Engineer: The target is a hemerythrin domain-containing protein from Castellaniella.

Target sequence: MTRIPADDPIAQLLADHTATRHQLALLADPARRAQAAAWFDGPAPEQHRILQQLLFPALIESMAGSDAVCLKGMTQGLSELGQALYQRWHAIRDHLGDATTATTALPAWIDDYQTYLQQADEELLPMASRLLDDAALDLLRQALK

Starting minibinder: MPHTFFEFFAPLFSGLSDEELAELRRRLKRAQRSRRRQTRREVRRILRSGSGSRSARRRRRLIRRARGKGVMIDMKLKYLERYQRLRAAA

Modelled complex:
């Protein structure tokens, strides 16, 4: 995993998500699947936590009125998707050696995870890069250390 | 549960007629143009202020924030136009 200097926490989050996409590709490969699985037991849940607990509240605070209400709905939806991915992972992980899981549940989960990351990276992280003040960015820097 | 932000917005559009969607699009386009004009004015004002490296870093942050004030309008317009394309193709 490549670490970007902590002075740009949004760039670091994007780099962390790029690392997760790499691990998703390894997970799709039967020969490398077992090694990649550990990523989704620790590093990936931590990425979810940072988004849900730090980034999304800070984004909502940066807006007012109907835009803040809309963003609350969007971020709540993405938080729920991330939590659902985490819950599905526990079931999938316990059955990675099962051919049915490997050919049905796992590919579907990988696709949904990539969609989740695309929504965060395409919409919310660019928004955060533009809108978060220095105090919010400092909070993210500390969490990413 | 919606999997994408497009799926989050689509129910807001689905209750509107083609004429209502066209009017919403025109309204969002007007708001977008207005926001972009305000952003250009804001950026010019920021660029006239201050000197030195600390001031330059602050100005870059302020410019980035000024340009970001239109992100929700831009996003809503993007998803509305996608929705209209899909509905016309159906």
């Amino acid at each position: 995993m490549t670490r970007i200097p902590a002075d740009d926490p949004i760039a670091q989050l994007l780099a962390d998500h790029t690392a997760t996409r790499h691990q998703l590709a390894l997970l799709a490969d039967p020969a490398r699947r077992a090694q990649a699985a550990a990523w989704f037991d620790g590093p990936a849940p931590e990425q979810h936590r940072i988004l849900q607990q730090l980034l999304f509240p800070a984004l909502i605070e940066s807006m007012a009125g109907s835009d803040a209400v809309c963003l609350k709905g969007m971020t709540q939806g993405l938080s729920e998707l991330g939590q659902a991915l985490y819950q599905r992972w526990h079931a999938i992980r316990d059955h990675l050696g099962d051919a049915t899981t490997a050919t049905t549940a796992l590919p579907a989960w990988i696709d949904d995870y990539q969609t989740y990351l695309q929504q965060a990276d395409e919409e919310l992280l660019p928004m955060a890069s533009r809108l978060l003040d220095d105090a919010a960015l400092d909070l993210l820097r500390q969490a990413l250390k | 549960m919606p999997h994408t932000f497009f799926e989050f917005f689509a129910p807001l559009f689905s209750g509107l007629s083609d004429e209502e969607l066209a009017e919403l699009r025109r309204r969002l386009k007007r708001a977008q143009r207005s926001r972009r004009r305000q952003t250009r004015r804001e950026v010019r004002r920021i660029l006239r202020s201050g000197s030195g490296s600390r001031s330059a870093r602050r100005r870059r942050r302020l410019i980035r924030r000024a340009r970001g004030k239109g992100v929700m309008i831009d996003m809503k317009l993007k998803y509305l136009e996608r929705y209209q394309r899909l509905r016309a193709a159906a």

Analyst: All structures and binding effects here are computed rather than measured, and may be mistaken.

Engineer: What does the first round, Arg64→Leu in the binder's third helix, do?

Analyst: Predicted affinity increases, making this the running best. Arginine hydrogen-bonds to the backbone of target Ser129 and rests against Arg130, while leucine only grazes them. Binder Arg61 gains a hydrogen bond to the backbone of target Leu132. Removing a positive charge beside the target's Arg130 may help.

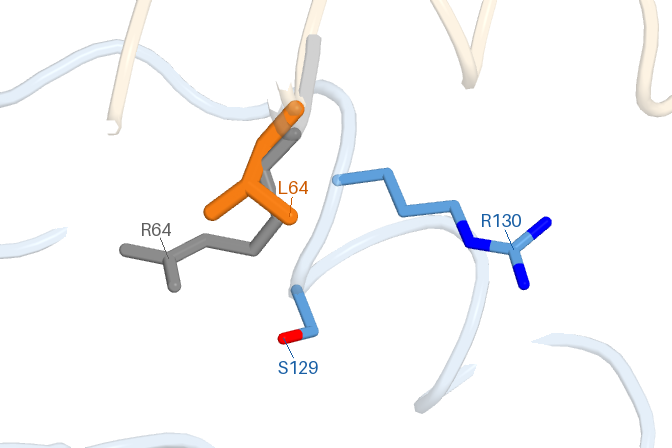
Arg64→Leu beside target Ser129 and Arg130, with the old side chain gray, the new one orange and target residues blue. These views use one predicted model apiece and draw its polar contacts as dashes; the text counts only contacts that most of the models share.

Engineer: With Leu64 kept, what about Met75→Phe in the same helix?

Analyst: Predicted affinity is much lower. Both side chains touch target Met74, Glu123 and Met127, but the binder's Phe5 loses target Leu78, and its Arg61 and Arg65 lose hydrogen bonds to the target backbone. A rigid ring may fit poorly where flexible methionine can adapt.

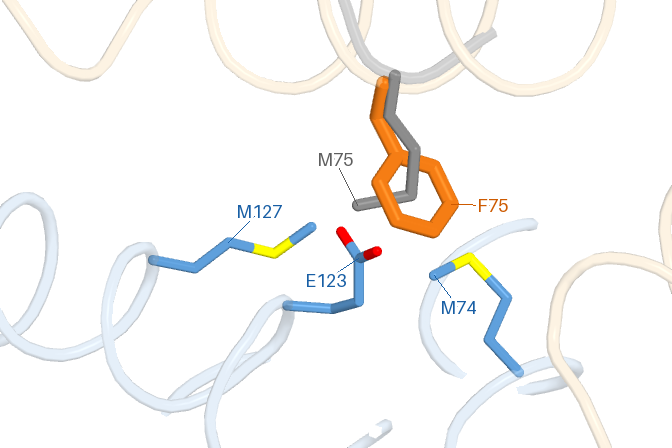
Met75→Phe with target Met74, Glu123 and Met127.

Engineer: And Arg60→Gln, earlier in that helix?

Analyst: Predicted affinity is about the same, so the running best stands. Arginine has no lasting partner, whereas glutamine lies against target Asp133 and hydrogen-bonds to Asp134. Binder Arg61 and Arg65 lose hydrogen bonds to the target backbone, which may offset the gain.

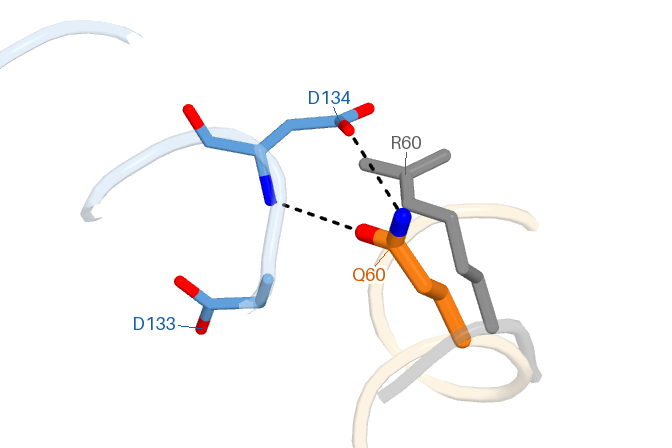
Arg60→Gln with target Asp133 and Asp134, the old binder overlaid on the new pose.

Engineer: Does reversing a charge in helix three with Arg67→Glu matter?

Analyst: Predicted affinity hardly moves, and the edit is not kept. Arginine makes no consistent contact, and glutamate only brushes target Arg130, forming no salt bridge. Binder Met75 also loses target Met127, without an evident net cost.

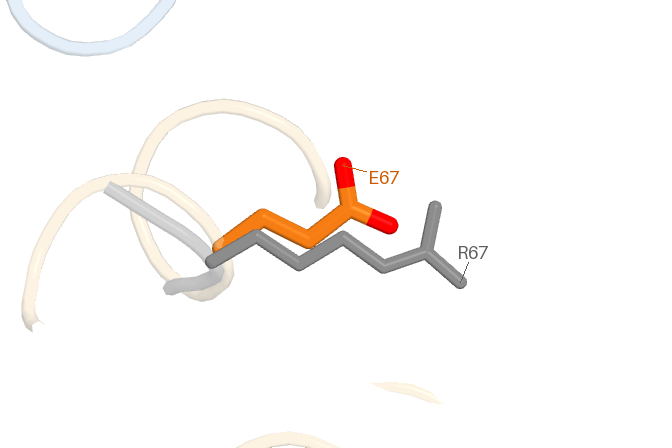
Arg67→Glu, with no target residue near enough to draw.

Engineer: What about Arg82→Gln, farther along the helix?

Analyst: It is neither a better nor a poorer predicted binder, so Arg82 stays. Neither side chain engages the target consistently in this pose, which probably explains why the charge is dispensable.

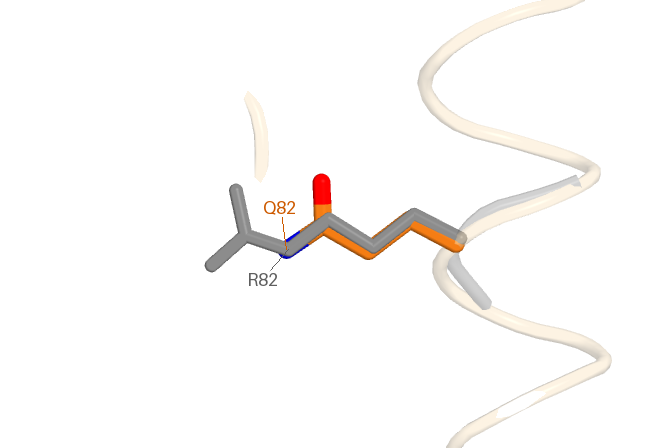
Arg82→Gln, with no target residue in drawing range.

Engineer: How does Tyr79→Glu, one turn back, fare?

Analyst: Predicted affinity decreases sharply. Tyrosine hydrogen-bonds to target Glu123, and the edit replaces that bond with two neighboring negative charges, which likely repel. The binder shifts, and its Phe5 gains target Cys70 but loses Leu78 and Gln119.

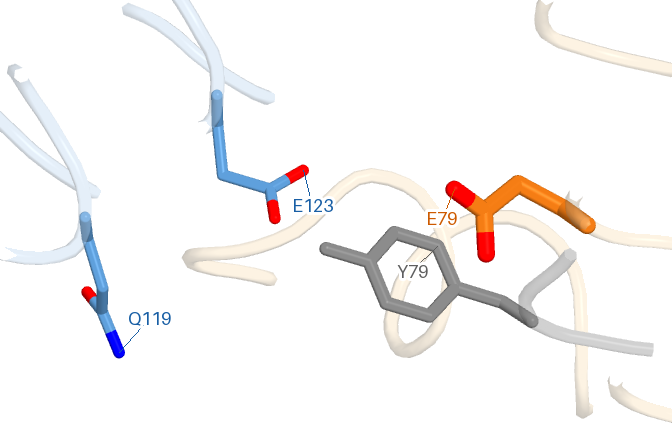
Tyr79→Glu with target Gln119 and Glu123.

Engineer: What happens with Pro2→Glu in the binder's opening loop?

Analyst: This is a poorer predicted binder. Proline lightly touches target Leu81, while glutamate finds no regular partner. So small a contact explains little, though proline's stiffness may help hold the loop in place.

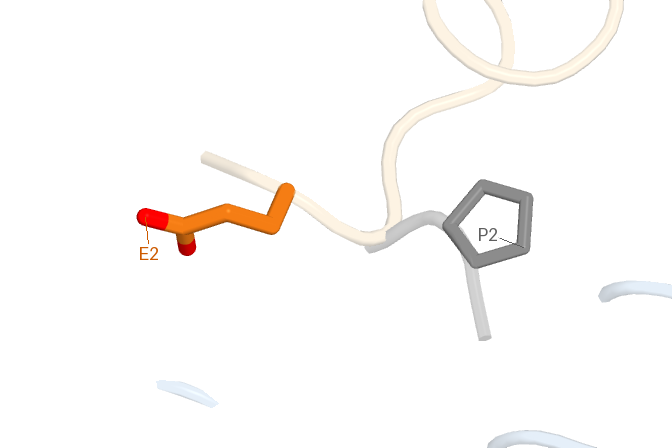
Pro2→Glu, the old binder overlaid on the new pose, with no target residue close enough to show.

Engineer: Back in helix three, what does Lys78→Tyr do?

Analyst: Predicted affinity is far lower. Lysine forms a salt bridge with target Glu123, which neutral tyrosine cannot reproduce. The variant has no reliable placement on the target, suggesting that this charge pair helps anchor the binder.

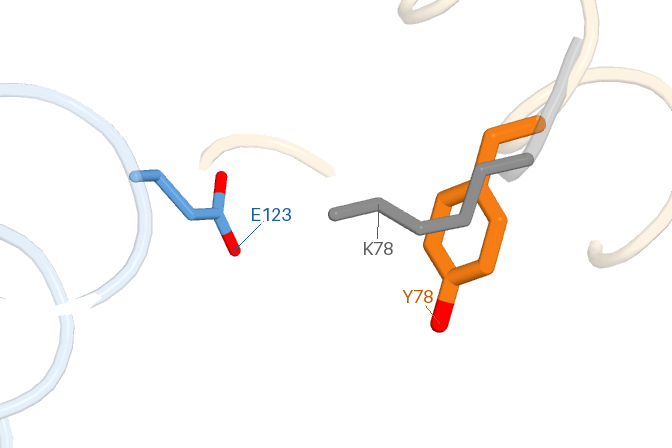
Lys78→Tyr with target Glu123.

Engineer: And Phe5→Gln in the binder's first helix?

Analyst: That gives a much poorer predicted binder. Phenylalanine nestles among target Met74, Leu78, Gln119, Glu123 and Leu124, and its backbone hydrogen-bonds to Gln119. With glutamine, the binding position becomes uncertain. A polar amide is probably a weak substitute for a ring covering so much nonpolar surface.

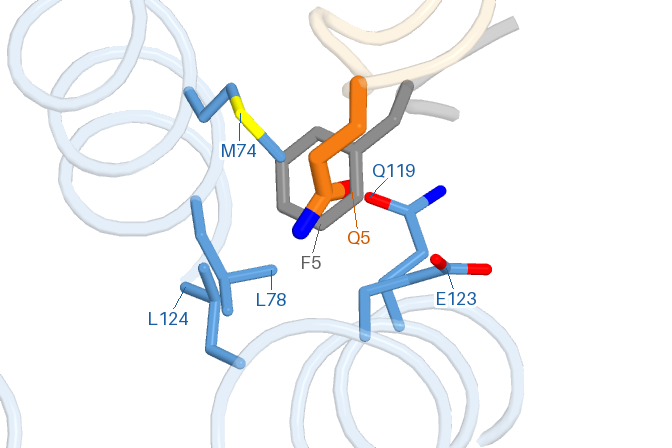
Phe5→Gln with target Met74, Leu78, Gln119, Glu123 and Leu124.

Engineer: What about Phe8→Lys, a turn along?

Analyst: Predicted affinity decreases greatly. The ring lies over target Gly73 and Met74, but lysine merely skims Gly77, and binder Phe9 loses target Met74 too. A charged side chain seems ill suited to this hydrophobic patch.

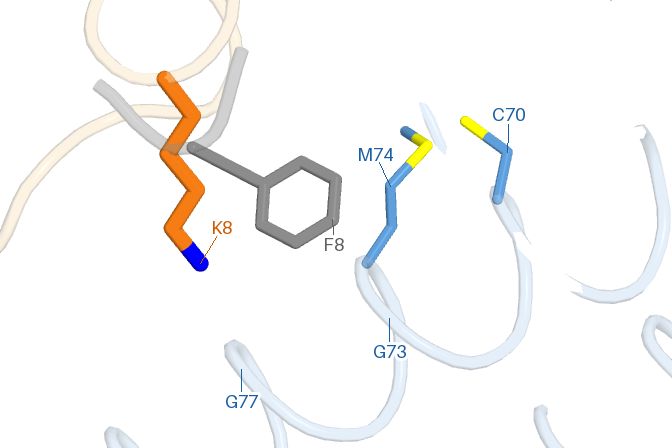
Phe8→Lys with target Cys70, Gly73, Met74 and Gly77.

Engineer: How does Arg65→Tyr in helix three compare with the running best?

Analyst: Its predicted affinity is lower. The backbone hydrogen bond with target Arg130 survives, but arginine's bond to the backbone of target Leu131 gives way to simple packing against that residue. Binder Thr4 also loses target Gln119. The ring apparently cannot make up for these losses.

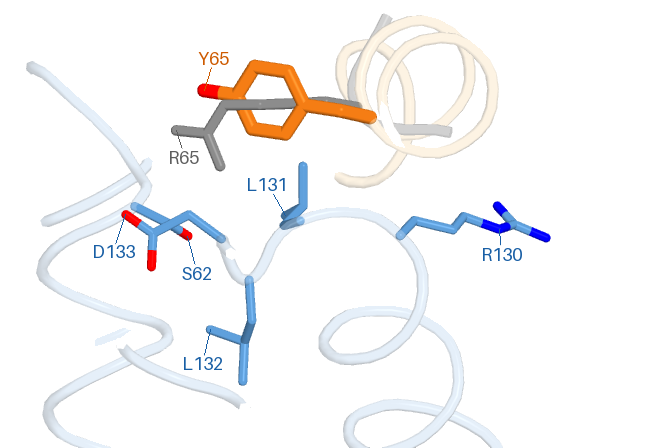
Arg65→Tyr with target Ser62 and Arg130 through Asp133.

Engineer: What if leucine is swapped for its isomer, Leu64→Ile?

Analyst: Predicted affinity decreases, so Leu64 remains. Isoleucine presses against target Arg130, which leucine scarcely reaches, but binder Met75 loses target Met127. Isoleucine branches closer to the backbone and may sit less comfortably in the helix.

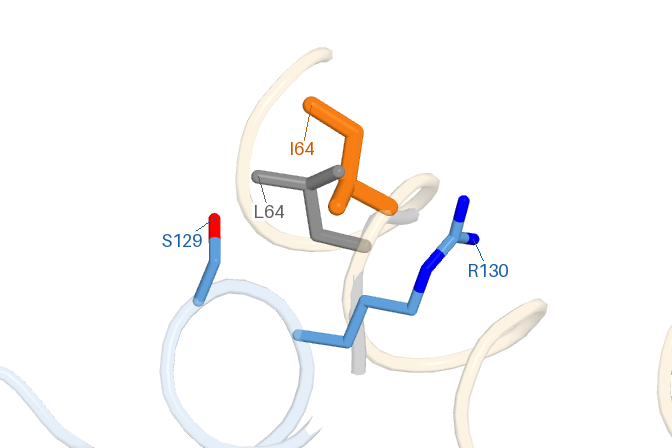
Leu64→Ile with target Ser129 and Arg130.

Engineer: Returning to helix one, what does Phe8→Leu do?

Analyst: Predicted affinity is essentially unchanged, and Phe8 stays. Leucine gives up target Gly73 but keeps Met74. Taken with the lysine result, this suggests the position needs hydrophobic contact, though not necessarily an aromatic ring.

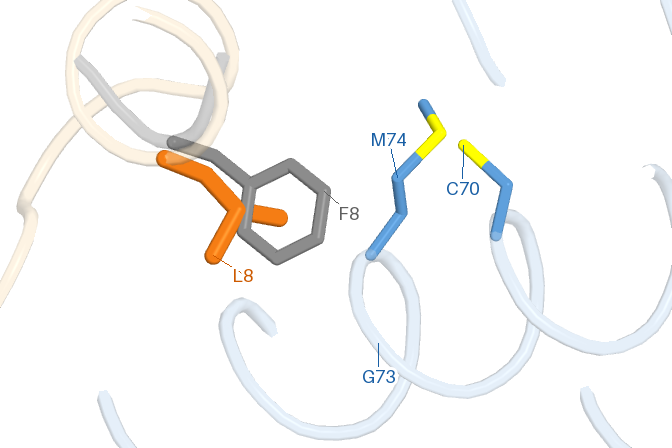
Phe8→Leu with target Cys70, Gly73 and Met74.

Engineer: And Gly68→Trp, within helix three?

Analyst: It is a far poorer predicted binder. Glycine sits just within reach of target Arg130 and Leu131. Tryptophan contacts target Met63, Asp67, Leu71, Met127 and Leu131, and hydrogen-bonds to Asp67. However, the binder moves: its Phe5 loses target Leu78 and Gln119, and its Phe9 loses Cys70. The bulky ring probably wedges the binder out of a better fit.

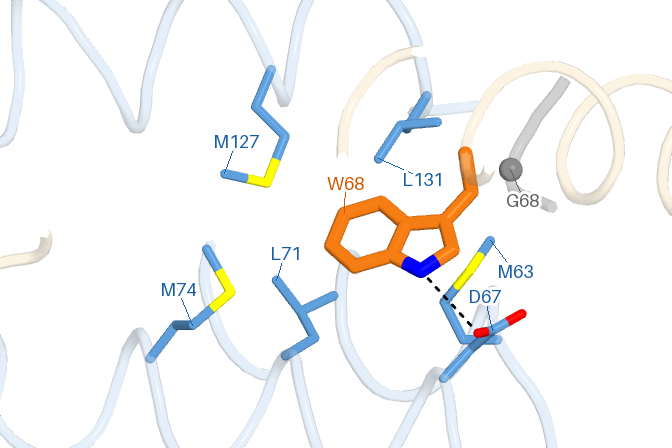
Gly68→Trp with target Met63, Asp67, Leu71, Met74, Met127 and Leu131, the old binder overlaid on the new pose.

Engineer: What comes of Thr4→Val in helix one?

Analyst: Predicted affinity is higher, and this becomes the running best. Threonine leans on target Gln119. In a shifted pose, valine settles against target Met74, Gly77, Leu78 and Leu81, and its backbone takes over the hydrogen bond to Gln119 from binder Phe5. Binder Met1 gains target Leu81, Leu85 and Asp112. Replacing a hydroxyl with a methyl likely makes this nonpolar site easier to occupy.

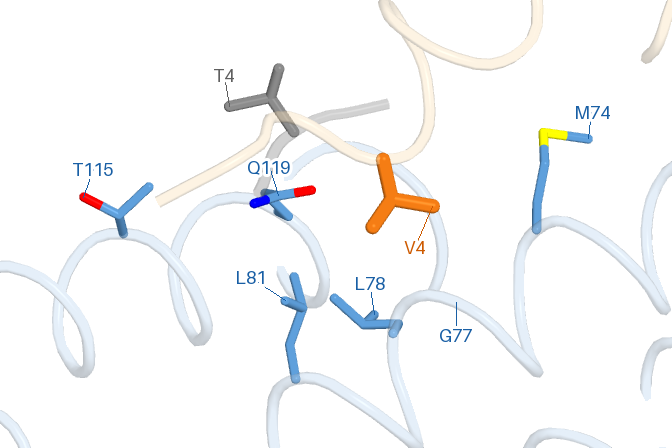
Thr4→Val with target Met74, Gly77, Leu78, Leu81, Thr115 and Gln119.

Engineer: With Leu64 and Val4 in place, how does Met75→Phe fare?

Analyst: Again, predicted affinity decreases steeply. Methionine now touches only target Met74, and phenylalanine adds Glu123 and Met127. Yet binder Val4 loses target Met74, and binder Lys78 no longer lies against target Glu123. In both settings, the ring seems to disturb contacts elsewhere.

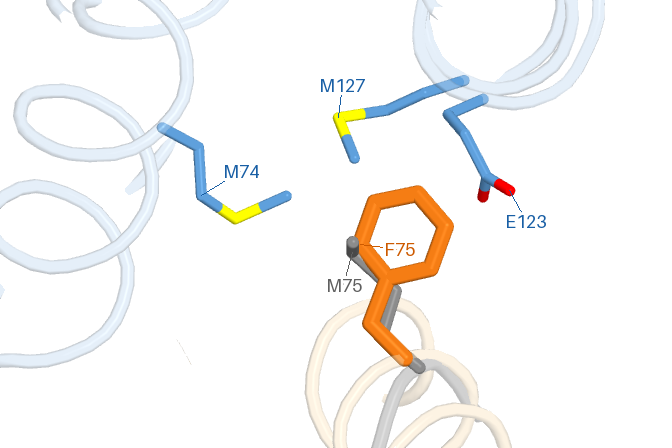
Met75→Phe with target Met74, Glu123 and Met127.

Engineer: What about Tyr79→Asn in helix three?

Analyst: Predicted affinity is much lower. Tyrosine both rests against and hydrogen-bonds to target Glu123, while the shorter asparagine holds no contact. Binder Lys78 loses its packing there too. Since asparagine is neutral, repulsion cannot explain both substitutions at this position; tyrosine's reach and hydroxyl probably matter.

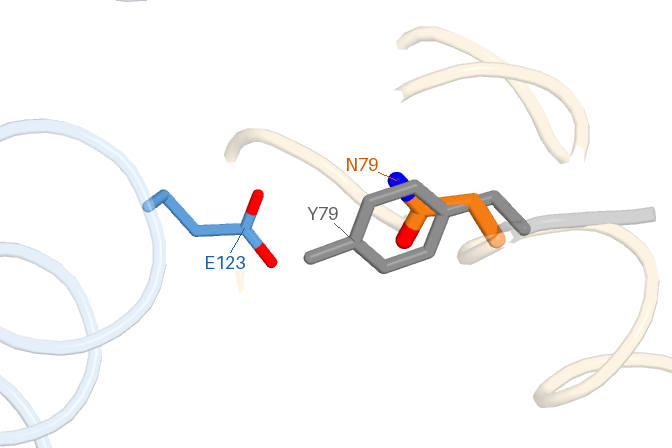
Tyr79→Asn with target Glu123.

Engineer: And Arg60→Gln on the current running best?

Analyst: This time it is a better predicted binder, and the edit is kept. Arginine here forms a salt bridge with target Asp134; glutamine hydrogen-bonds to that residue and also lies against Asp133. Binder Met72 gains target Leu71, while binder Val71 loses target Arg130. The same edit made little difference before Val4, so its benefit may depend on the shifted pose.

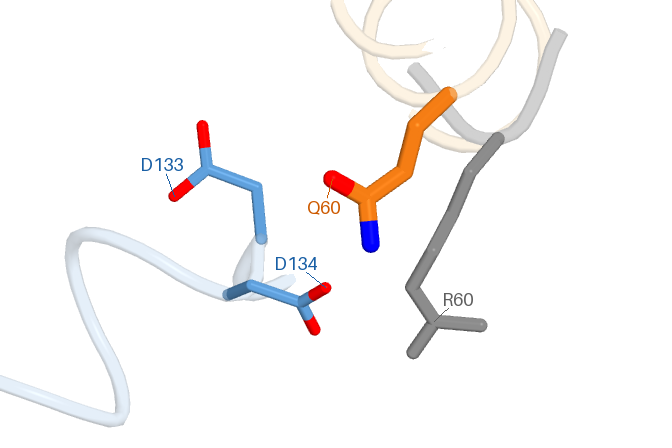
Arg60→Gln with target Asp133 and Asp134.

Engineer: Which design is best overall?

Analyst: The one carrying Arg64→Leu + Thr4→Val + Arg60→Gln. Its predicted affinity is far higher than the starting design's, and its interface is modelled with confidence.

Final sequence: MPHVFFEFFAPLFSGLSDEELAELRRRLKRAQRSRRRQTRREVRRILRSGSGSRSARRRQRLILRARGKGVMIDMKLKYLERYQRLRAAA

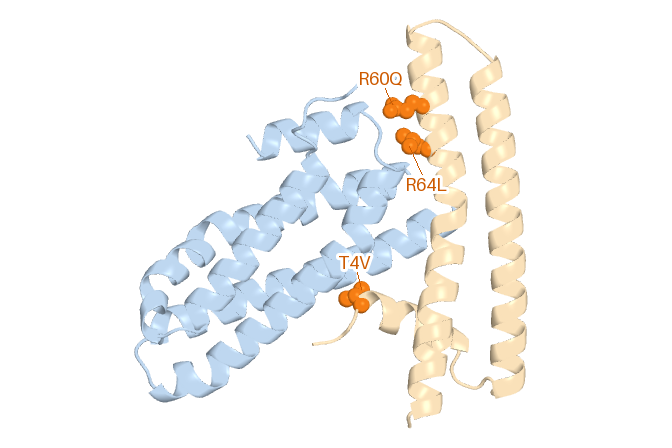
The whole final complex, with the target pale blue, the binder pale orange and side chains that differ from the start as orange spheres.

Engineer: So what does this target want from a binder?

Analyst: The predictions favor hydrophobic cover around target Met74, Leu78 and Leu81. On the binder, that means valine at 4, phenylalanine at 5 and a nonpolar residue at 8, where leucine served as well as phenylalanine. Binder Met1, Phe9, Val71 and Met72 extend the packing, though no edit tests them.

At target Glu123, the predictions favor a positive charge from binder Lys78 and a long hydrogen-bond donor from Tyr79. Near target Arg130 through Asp134, they favor leucine at binder position 64 and, with Val4 present, glutamine at 60. Binder Pro2 and Arg65 also outperform their replacements. Binder positions 67 and 82 tolerated edits in the earlier pose, but both contact the target in the final one, so that freedom may not carry over.

The predictions argue against polar or charged groups on the hydrophobic patch, an acid facing target Glu123, and large rings at binder positions 68 and 75, where added contacts come at the expense of the surrounding fit.